The target, a 3-ketoacyl-(acyl-carrier-protein) reductase from Actinomycetes: MWSVTHSTPIPQNFPQSSDLTGRSALVTGASRGIGEAIATELARRGASVVITSRKAEPLEEAAGRIRESVPGATVSVCAANTGDADDRSAAVAAAVAQGGIHILVNNTGIAPLAGPLMGADLSAYRKTFDTNVVAALGFVQEAYRAGMKETGGSIVNIASVAGLRSTGVIAAYGTSKAALIRLTAELAWELGPNIRVNAIAPSVVRTKFASVFTEGDNEARVASSYPLKRIGEPEDVARAVAFLASDESAWITGETLTVDGGMLATGGS

The starting binder, a 113-residue nanobody: DVQLVESGGGLVQPGGSLRLSCAASESISNKYVMAWYRQGPGEQRELVAVIAKNKEPKYADSVKGRFTISRDNAKNMVYLLMSNLRPEDTAVYYCNRFGYDPWGQGTQVTVSS

The site on the target takes in a helical stretch from Asp86 to Ala97, the nearby helix residues Glu142, Arg145 and Ala146, a strand carrying Val77 and Cys78, and the loop residues Ala79 and Asp84. Numbering runs sequentially along each chain and follows no antibody scheme.

All structures and outcomes here are computed, not measured, and real binding may differ. Each mutant is built on the best design so far, the parent, and compared with it.

## E56Q+K58F+G99S

The starting nanobody has no reliable placement on the target, so Glu56 and Lys58 in CDR2 and Gly99 in CDR3 have no assignable partners. Is predicted binding better after E56Q+K58F+G99S?

Better, yes, and this mutant becomes the parent. Phe58 rests against target Cys78 and Ala94, Ser99 grazes Arg145 and Ala146, and Gln56 finds no lasting partner. A ring plausibly suits that nonpolar patch better than lysine, but no substitution can be credited alone.

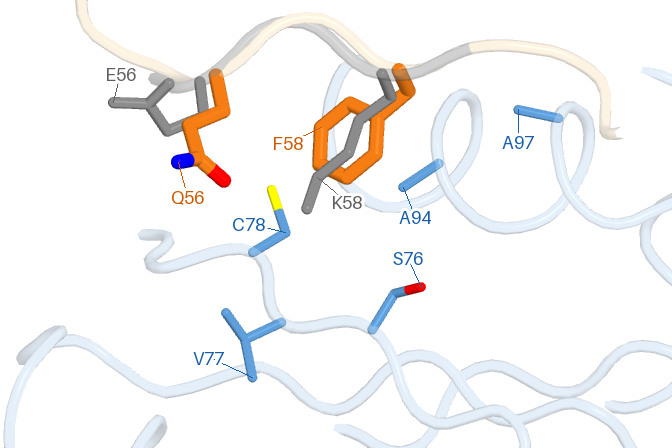
K58F and E56Q near target Val77, Cys78 and Ala94, with old side chains gray, new ones orange and target residues blue. Each close-up shows one of several predicted models, with close polar atoms joined by dashes; the discussion ignores those that don't recur across predictions.

## F98Y

Phe98 in CDR3 nestles among target Val92, Ala93, Val96 and Ala146. Gain, loss or no change from F98Y?

A large predicted loss, leaving no dependable docking position. Tyrosine adds only a hydroxyl, so this hydrophobic patch may be a poor place to bury a polar group.

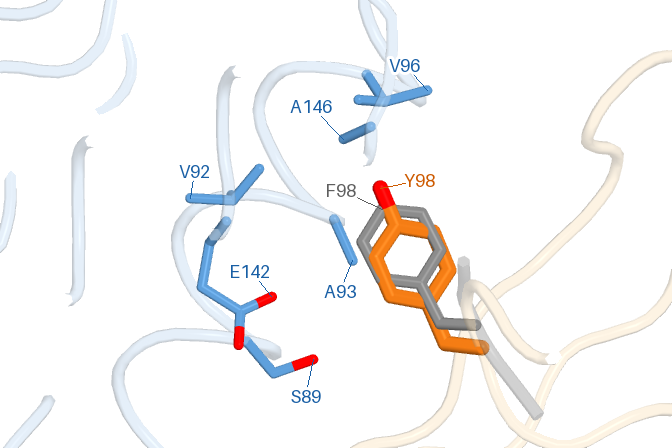
F98Y beside target Val92, Ala93, Val96 and Ala146.

## K31H+F58I

Lys31 in CDR1 brushes target Asp86, while the binder's Phe58 covers Cys78 and Ala94. Is K31H+F58I expected to harm binding?

No, it is predicted to be about neutral, and the parent stays. His31 still brushes Asp86, and Ile58 keeps only Ala94. Meanwhile binder Val33 picks up target Asp86, and Phe98 adds Ser89 and Glu142, perhaps offsetting the lost Cys78 contact.

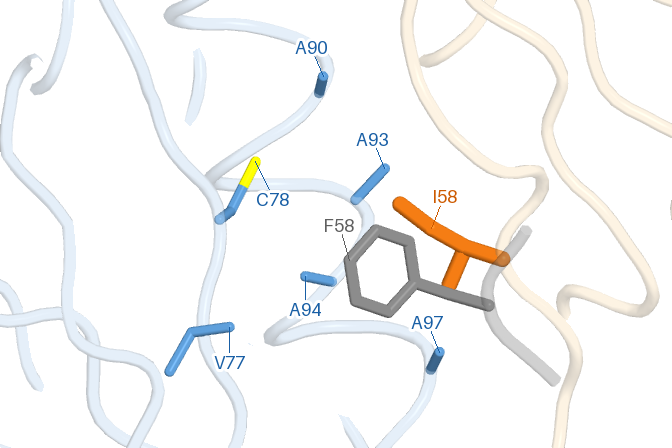
F58I with target Cys78, Ala94 and their neighbors.

## V33S+K55N+F98Q

Val33 in CDR1 sits against target Ser89 and Ala90, and Phe98 occupies its hydrophobic patch. Lys55 in CDR2 lies along target Cys78, Asp87 and Ala90, with a salt bridge to Asp87 and a hydrogen bond to the Ala79 backbone. Which is modelled to bind more strongly, V33S+K55N+F98Q or the parent?

The parent, by far. The mutant cannot be placed with confidence. Lost nonpolar packing and the missing positive charge could both contribute.

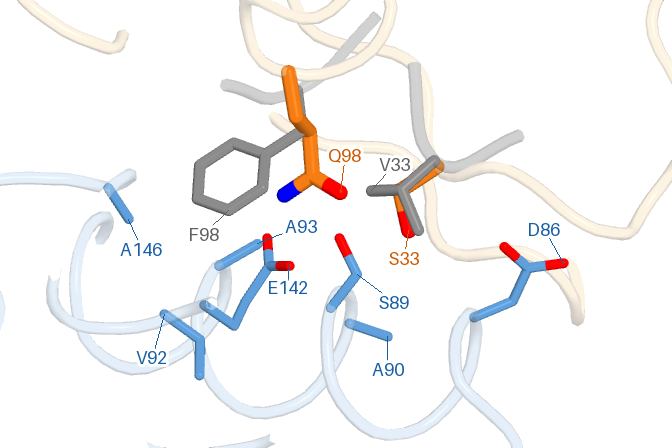
F98Q and V33S laid onto the parent's pose, near target Ser89, Ala90, Val92 and Ala146.

## Y59T+F98T

Tyr59 in CDR2 only skims target Ala97, whereas Phe98 lies snugly against Val92, Ala93, Val96 and Ala146. Does Y59T+F98T improve predicted binding?

No, it is far worse, and no convincing complex emerges. Small, polar threonine is probably a poor stand-in for the ring at 98, though the substitution at 59 may also matter.

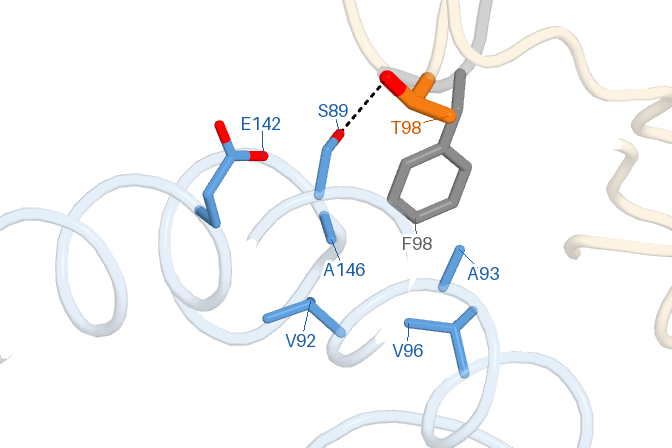
F98T facing target Val92, Ala93, Val96 and Ala146.

## V33L+Y59G

The binder's Val33 meets target Ser89 and Ala90, and its Tyr59 just reaches Ala97. Does V33L+Y59G bring a gain, a loss or no change?

A predicted loss, with the binder's position now uncertain. Leucine may be too long to sit against the helix, or glycine may loosen the end of CDR2.

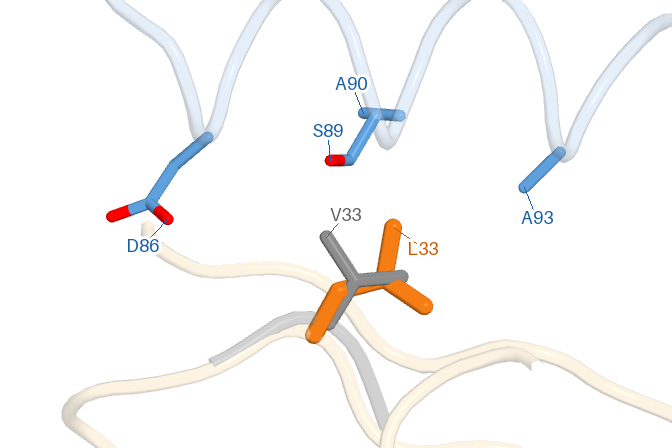
V33L next to target Asp86, Ser89, Ala90 and Ala93.

## K53R

Lys53 in CDR2 makes no consistent contact with the target. Is K53R deleterious to modelled binding?

No, it is predicted to help, and it is carried forward. Arg53 forms salt bridges with target Asp84, Asp86 and Asp87 and leans on Asp86. The charge is unchanged, so the likely advantage is arginine's longer reach and broad guanidinium group, which can span neighboring carboxylates.

Elsewhere, the binder's Tyr32 backbone gains a hydrogen bond to Asp86, and Gln56 gains one to the target's Val77 backbone. Lys55 gives up its Ala79 bond and its packing against Cys78 and Asp87.

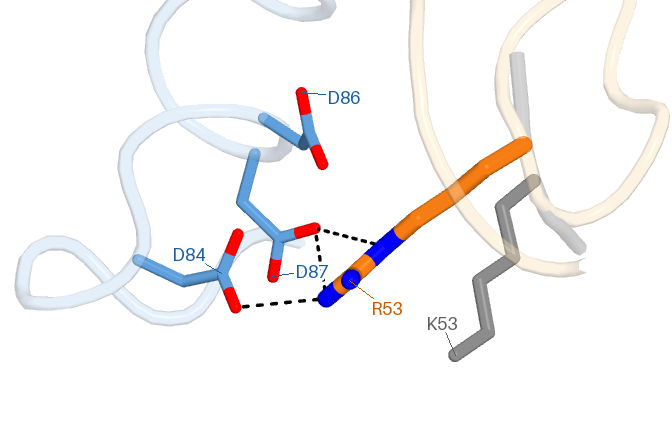
K53R with target Asp84, Asp86 and Asp87.

## Y32F+V33L

In CDR1, Tyr32 bonds to target Asp86 through its backbone, and Val33 rests on Ser89 and Ala90. Which has the stronger predicted binding, Y32F+V33L or the parent?

The parent, by a wide margin, and the mutant has no trustworthy pose. Phenylalanine could make the same backbone bond, so crowding by Leu33 is again a suspect, although the lost tyrosine hydroxyl cannot be ruled out.

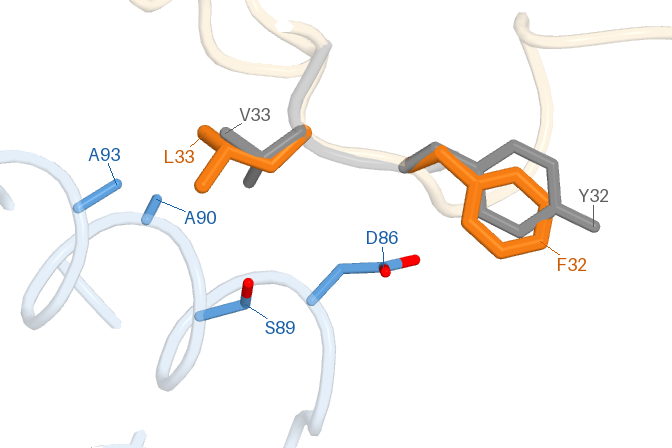
V33L and Y32F laid onto the parent's pose, beside target Asp86, Ser89 and Ala90.

## V33T+D101G

The binder's Val33 contacts target Ser89 and Ala90, while Asp101 in CDR3 has no regular partner. Is computed binding better after V33T+D101G?

Yes, far better, and both substitutions join the parent. Thr33 stays against Ala90 and hydrogen-bonds to target Asp86 through both backbone and side chain, while Tyr32 loses its bond. Threonine offers valine's shape with a hydroxyl, which seems well suited to a spot beside an aspartate. Gly101 has no regular partner either, but removing a negative charge or freeing the loop could contribute.

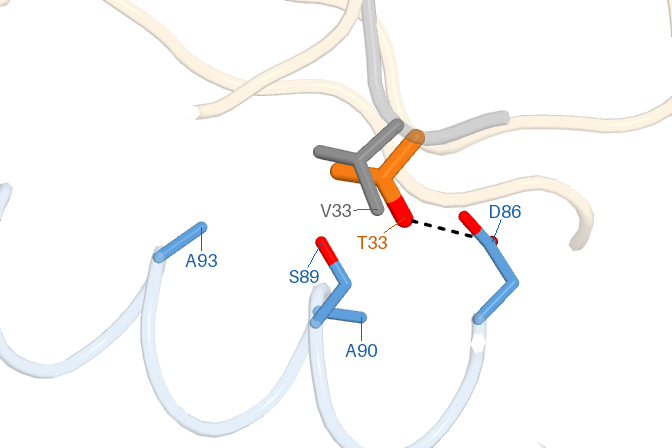
V33T among target Asp86, Ser89, Ala90 and Ala93.

## Y59R

The binder's Tyr59 has only a glancing contact with target Ala97. Gain, loss or no change from Y59R?

A large computed loss. Arg59 grazes Ala97 just as tyrosine does, yet binder Arg53 loses its salt bridges to Asp86 and Asp87. The effect looks indirect, and the contacts at 59 do not explain it.

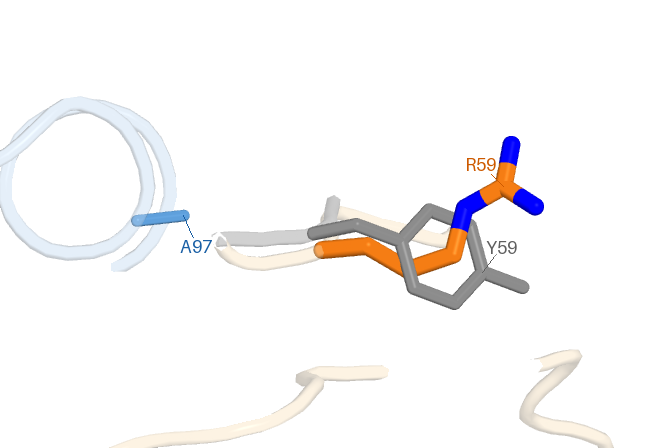
Y59R beside target Ala97.

## K31I+R53Y

The binder's Lys31 lightly touches target Asp86, and its Arg53 bridges Asp84, Asp86 and Asp87. Is K31I+R53Y predicted to damage binding?

Yes, severely, and the binder no longer has a clear position. Neutral tyrosine cannot replace those salt bridges, and losing the charge at 31 may further weaken attraction to this acidic cluster.

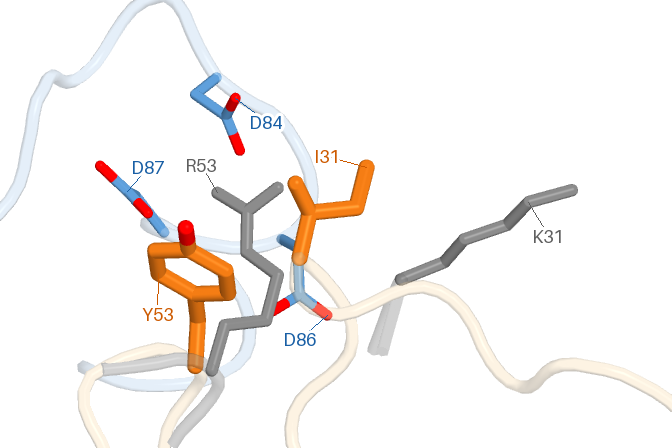
R53Y and K31I laid onto the parent's pose, near target Asp84, Asp86 and Asp87.

## R53T

Besides pairing with the target's aspartates, binder Arg53 presses against Asp86. Between R53T and the parent, which is expected to bind more tightly?

The parent, by a long way. Thr53 still touches Asp86, but the salt bridges vanish, as do binder Thr33's hydrogen bonds to Asp86. This suggests that arginine both supplies charge and helps hold CDR1 in position on the target.

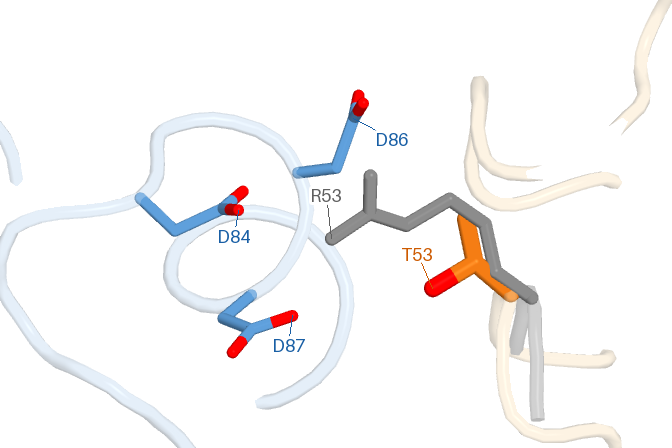
R53T facing target Asp84, Asp86 and Asp87.

## Q56L+F58I+S99Q

On the binder, Gln56 bonds to the target's Val77 backbone, Phe58 covers Cys78 and Ala94, and Ser99 now sits against Ala146. Is modelled binding better after Q56L+F58I+S99Q?

No, it is much worse, with no credible docking arrangement. Leucine's side chain cannot hydrogen-bond, isoleucine covers less than a ring, and glutamine may crowd Ala146. Any of these could be responsible.

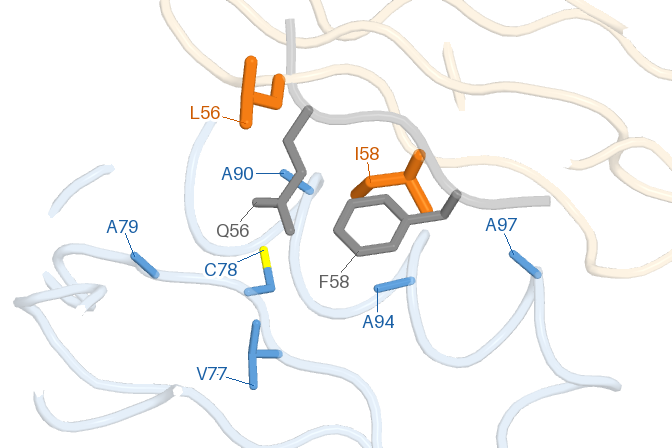
F58I and Q56L near target Val77, Cys78 and Ala94.

## R53K+Q56E

The binder's Arg53 engages the acidic cluster and its Gln56 bonds to target Val77. R53K+Q56E restores the starting residues at both positions: gain, loss or no change?

A heavy predicted loss. Lys53 merely brushes Asp86, Glu56 has no stable contact, and Thr33 leaves target Ala90. Binder Lys55 engages Cys78, the Ala79 backbone and Asp87, apparently without compensating. Lysine again seems unable to do arginine's job, though the substitution at 56 may share the blame.

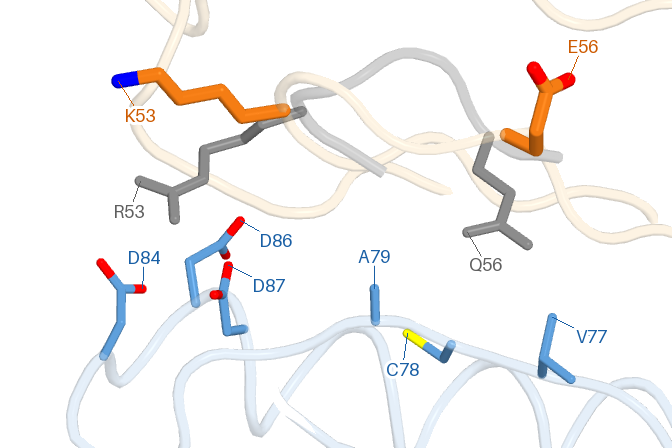
R53K and Q56E with target Val77, Asp84, Asp86 and Asp87.

## F58L

The binder's Phe58 spans target Cys78 on the strand and Ala94 on the helix. Is F58L deleterious to predicted binding?

Yes, strongly. Leu58 keeps only Ala94. Binder Thr33 loses Ala90, and Arg53 loses its Asp86 packing and Asp87 salt bridge, while Lys55 picks up Cys78, Ala79 and Asp87. The ring may help seat the binder so that Arg53 and Thr33 line up. That could explain why isoleucine is tolerated in K31H+F58I, whose parent has neither residue.

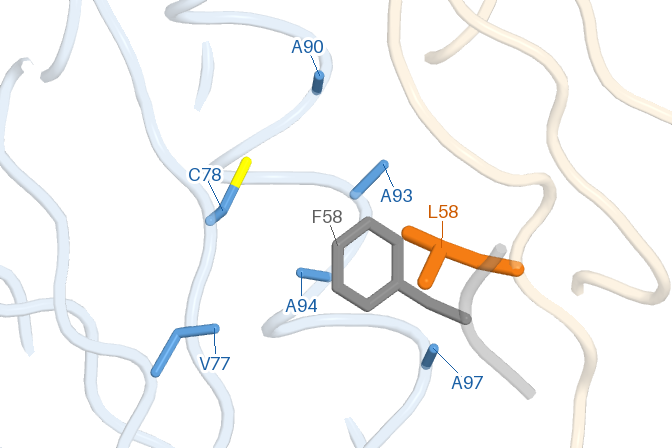
F58L beside target Cys78, Ala90 and Ala94.

## What this target wants

The best design overall is the V33T+D101G mutant: DVQLVESGGGLVQPGGSLRLSCAASESISNKYTMAWYRQGPGEQRELVAVIARNKQPFYADSVKGRFTISRDNAKNMVYLLMSNLRPEDTAVYYCNRFSYGPWGQGTQVTVSS

It carries V33T+K53R+E56Q+K58F+G99S+D101G relative to the start. It is predicted to bind far better, with a confidently modelled interface.

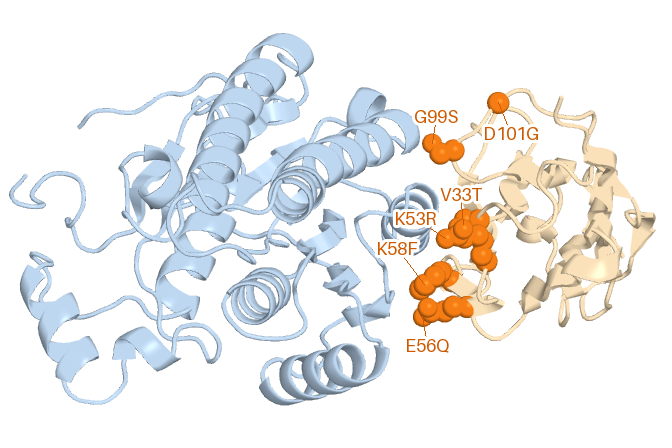
The final complex, with the target pale blue, the binder pale orange and side chains that differ from the start as orange spheres.

The predictions favor a binder that matches both the acidic and the nonpolar parts of this site. At target Asp84, Asp86 and Asp87, they favor arginine at binder position 53, where even lysine falls short. Nearby, a compact threonine at 33 hydrogen-bonds to Asp86, although its benefit cannot be separated from that of Gly101.

On the nonpolar surface, they favor Phe98 against target Val92, Ala93, Val96 and Ala146, and Phe58 across Cys78 and Ala94. Binder Gln56 adds a hydrogen bond to the target strand, and the small Ser99 fits against Ala146. The binder's framework Leu47 lies on Val96 and Ala97 and its CDR2 Val50 on Ala93, though neither is varied here.

The predictions argue against polar groups at 98, loss of the arginine at 53, and an aliphatic replacement at 58 once Arg53 and Thr33 are in place. Leucine at 33 also looks unfavorable, though it appears only alongside other substitutions. Tyr59 is best kept too: it hardly reaches the target, yet every mutant that replaces it is predicted to bind worse.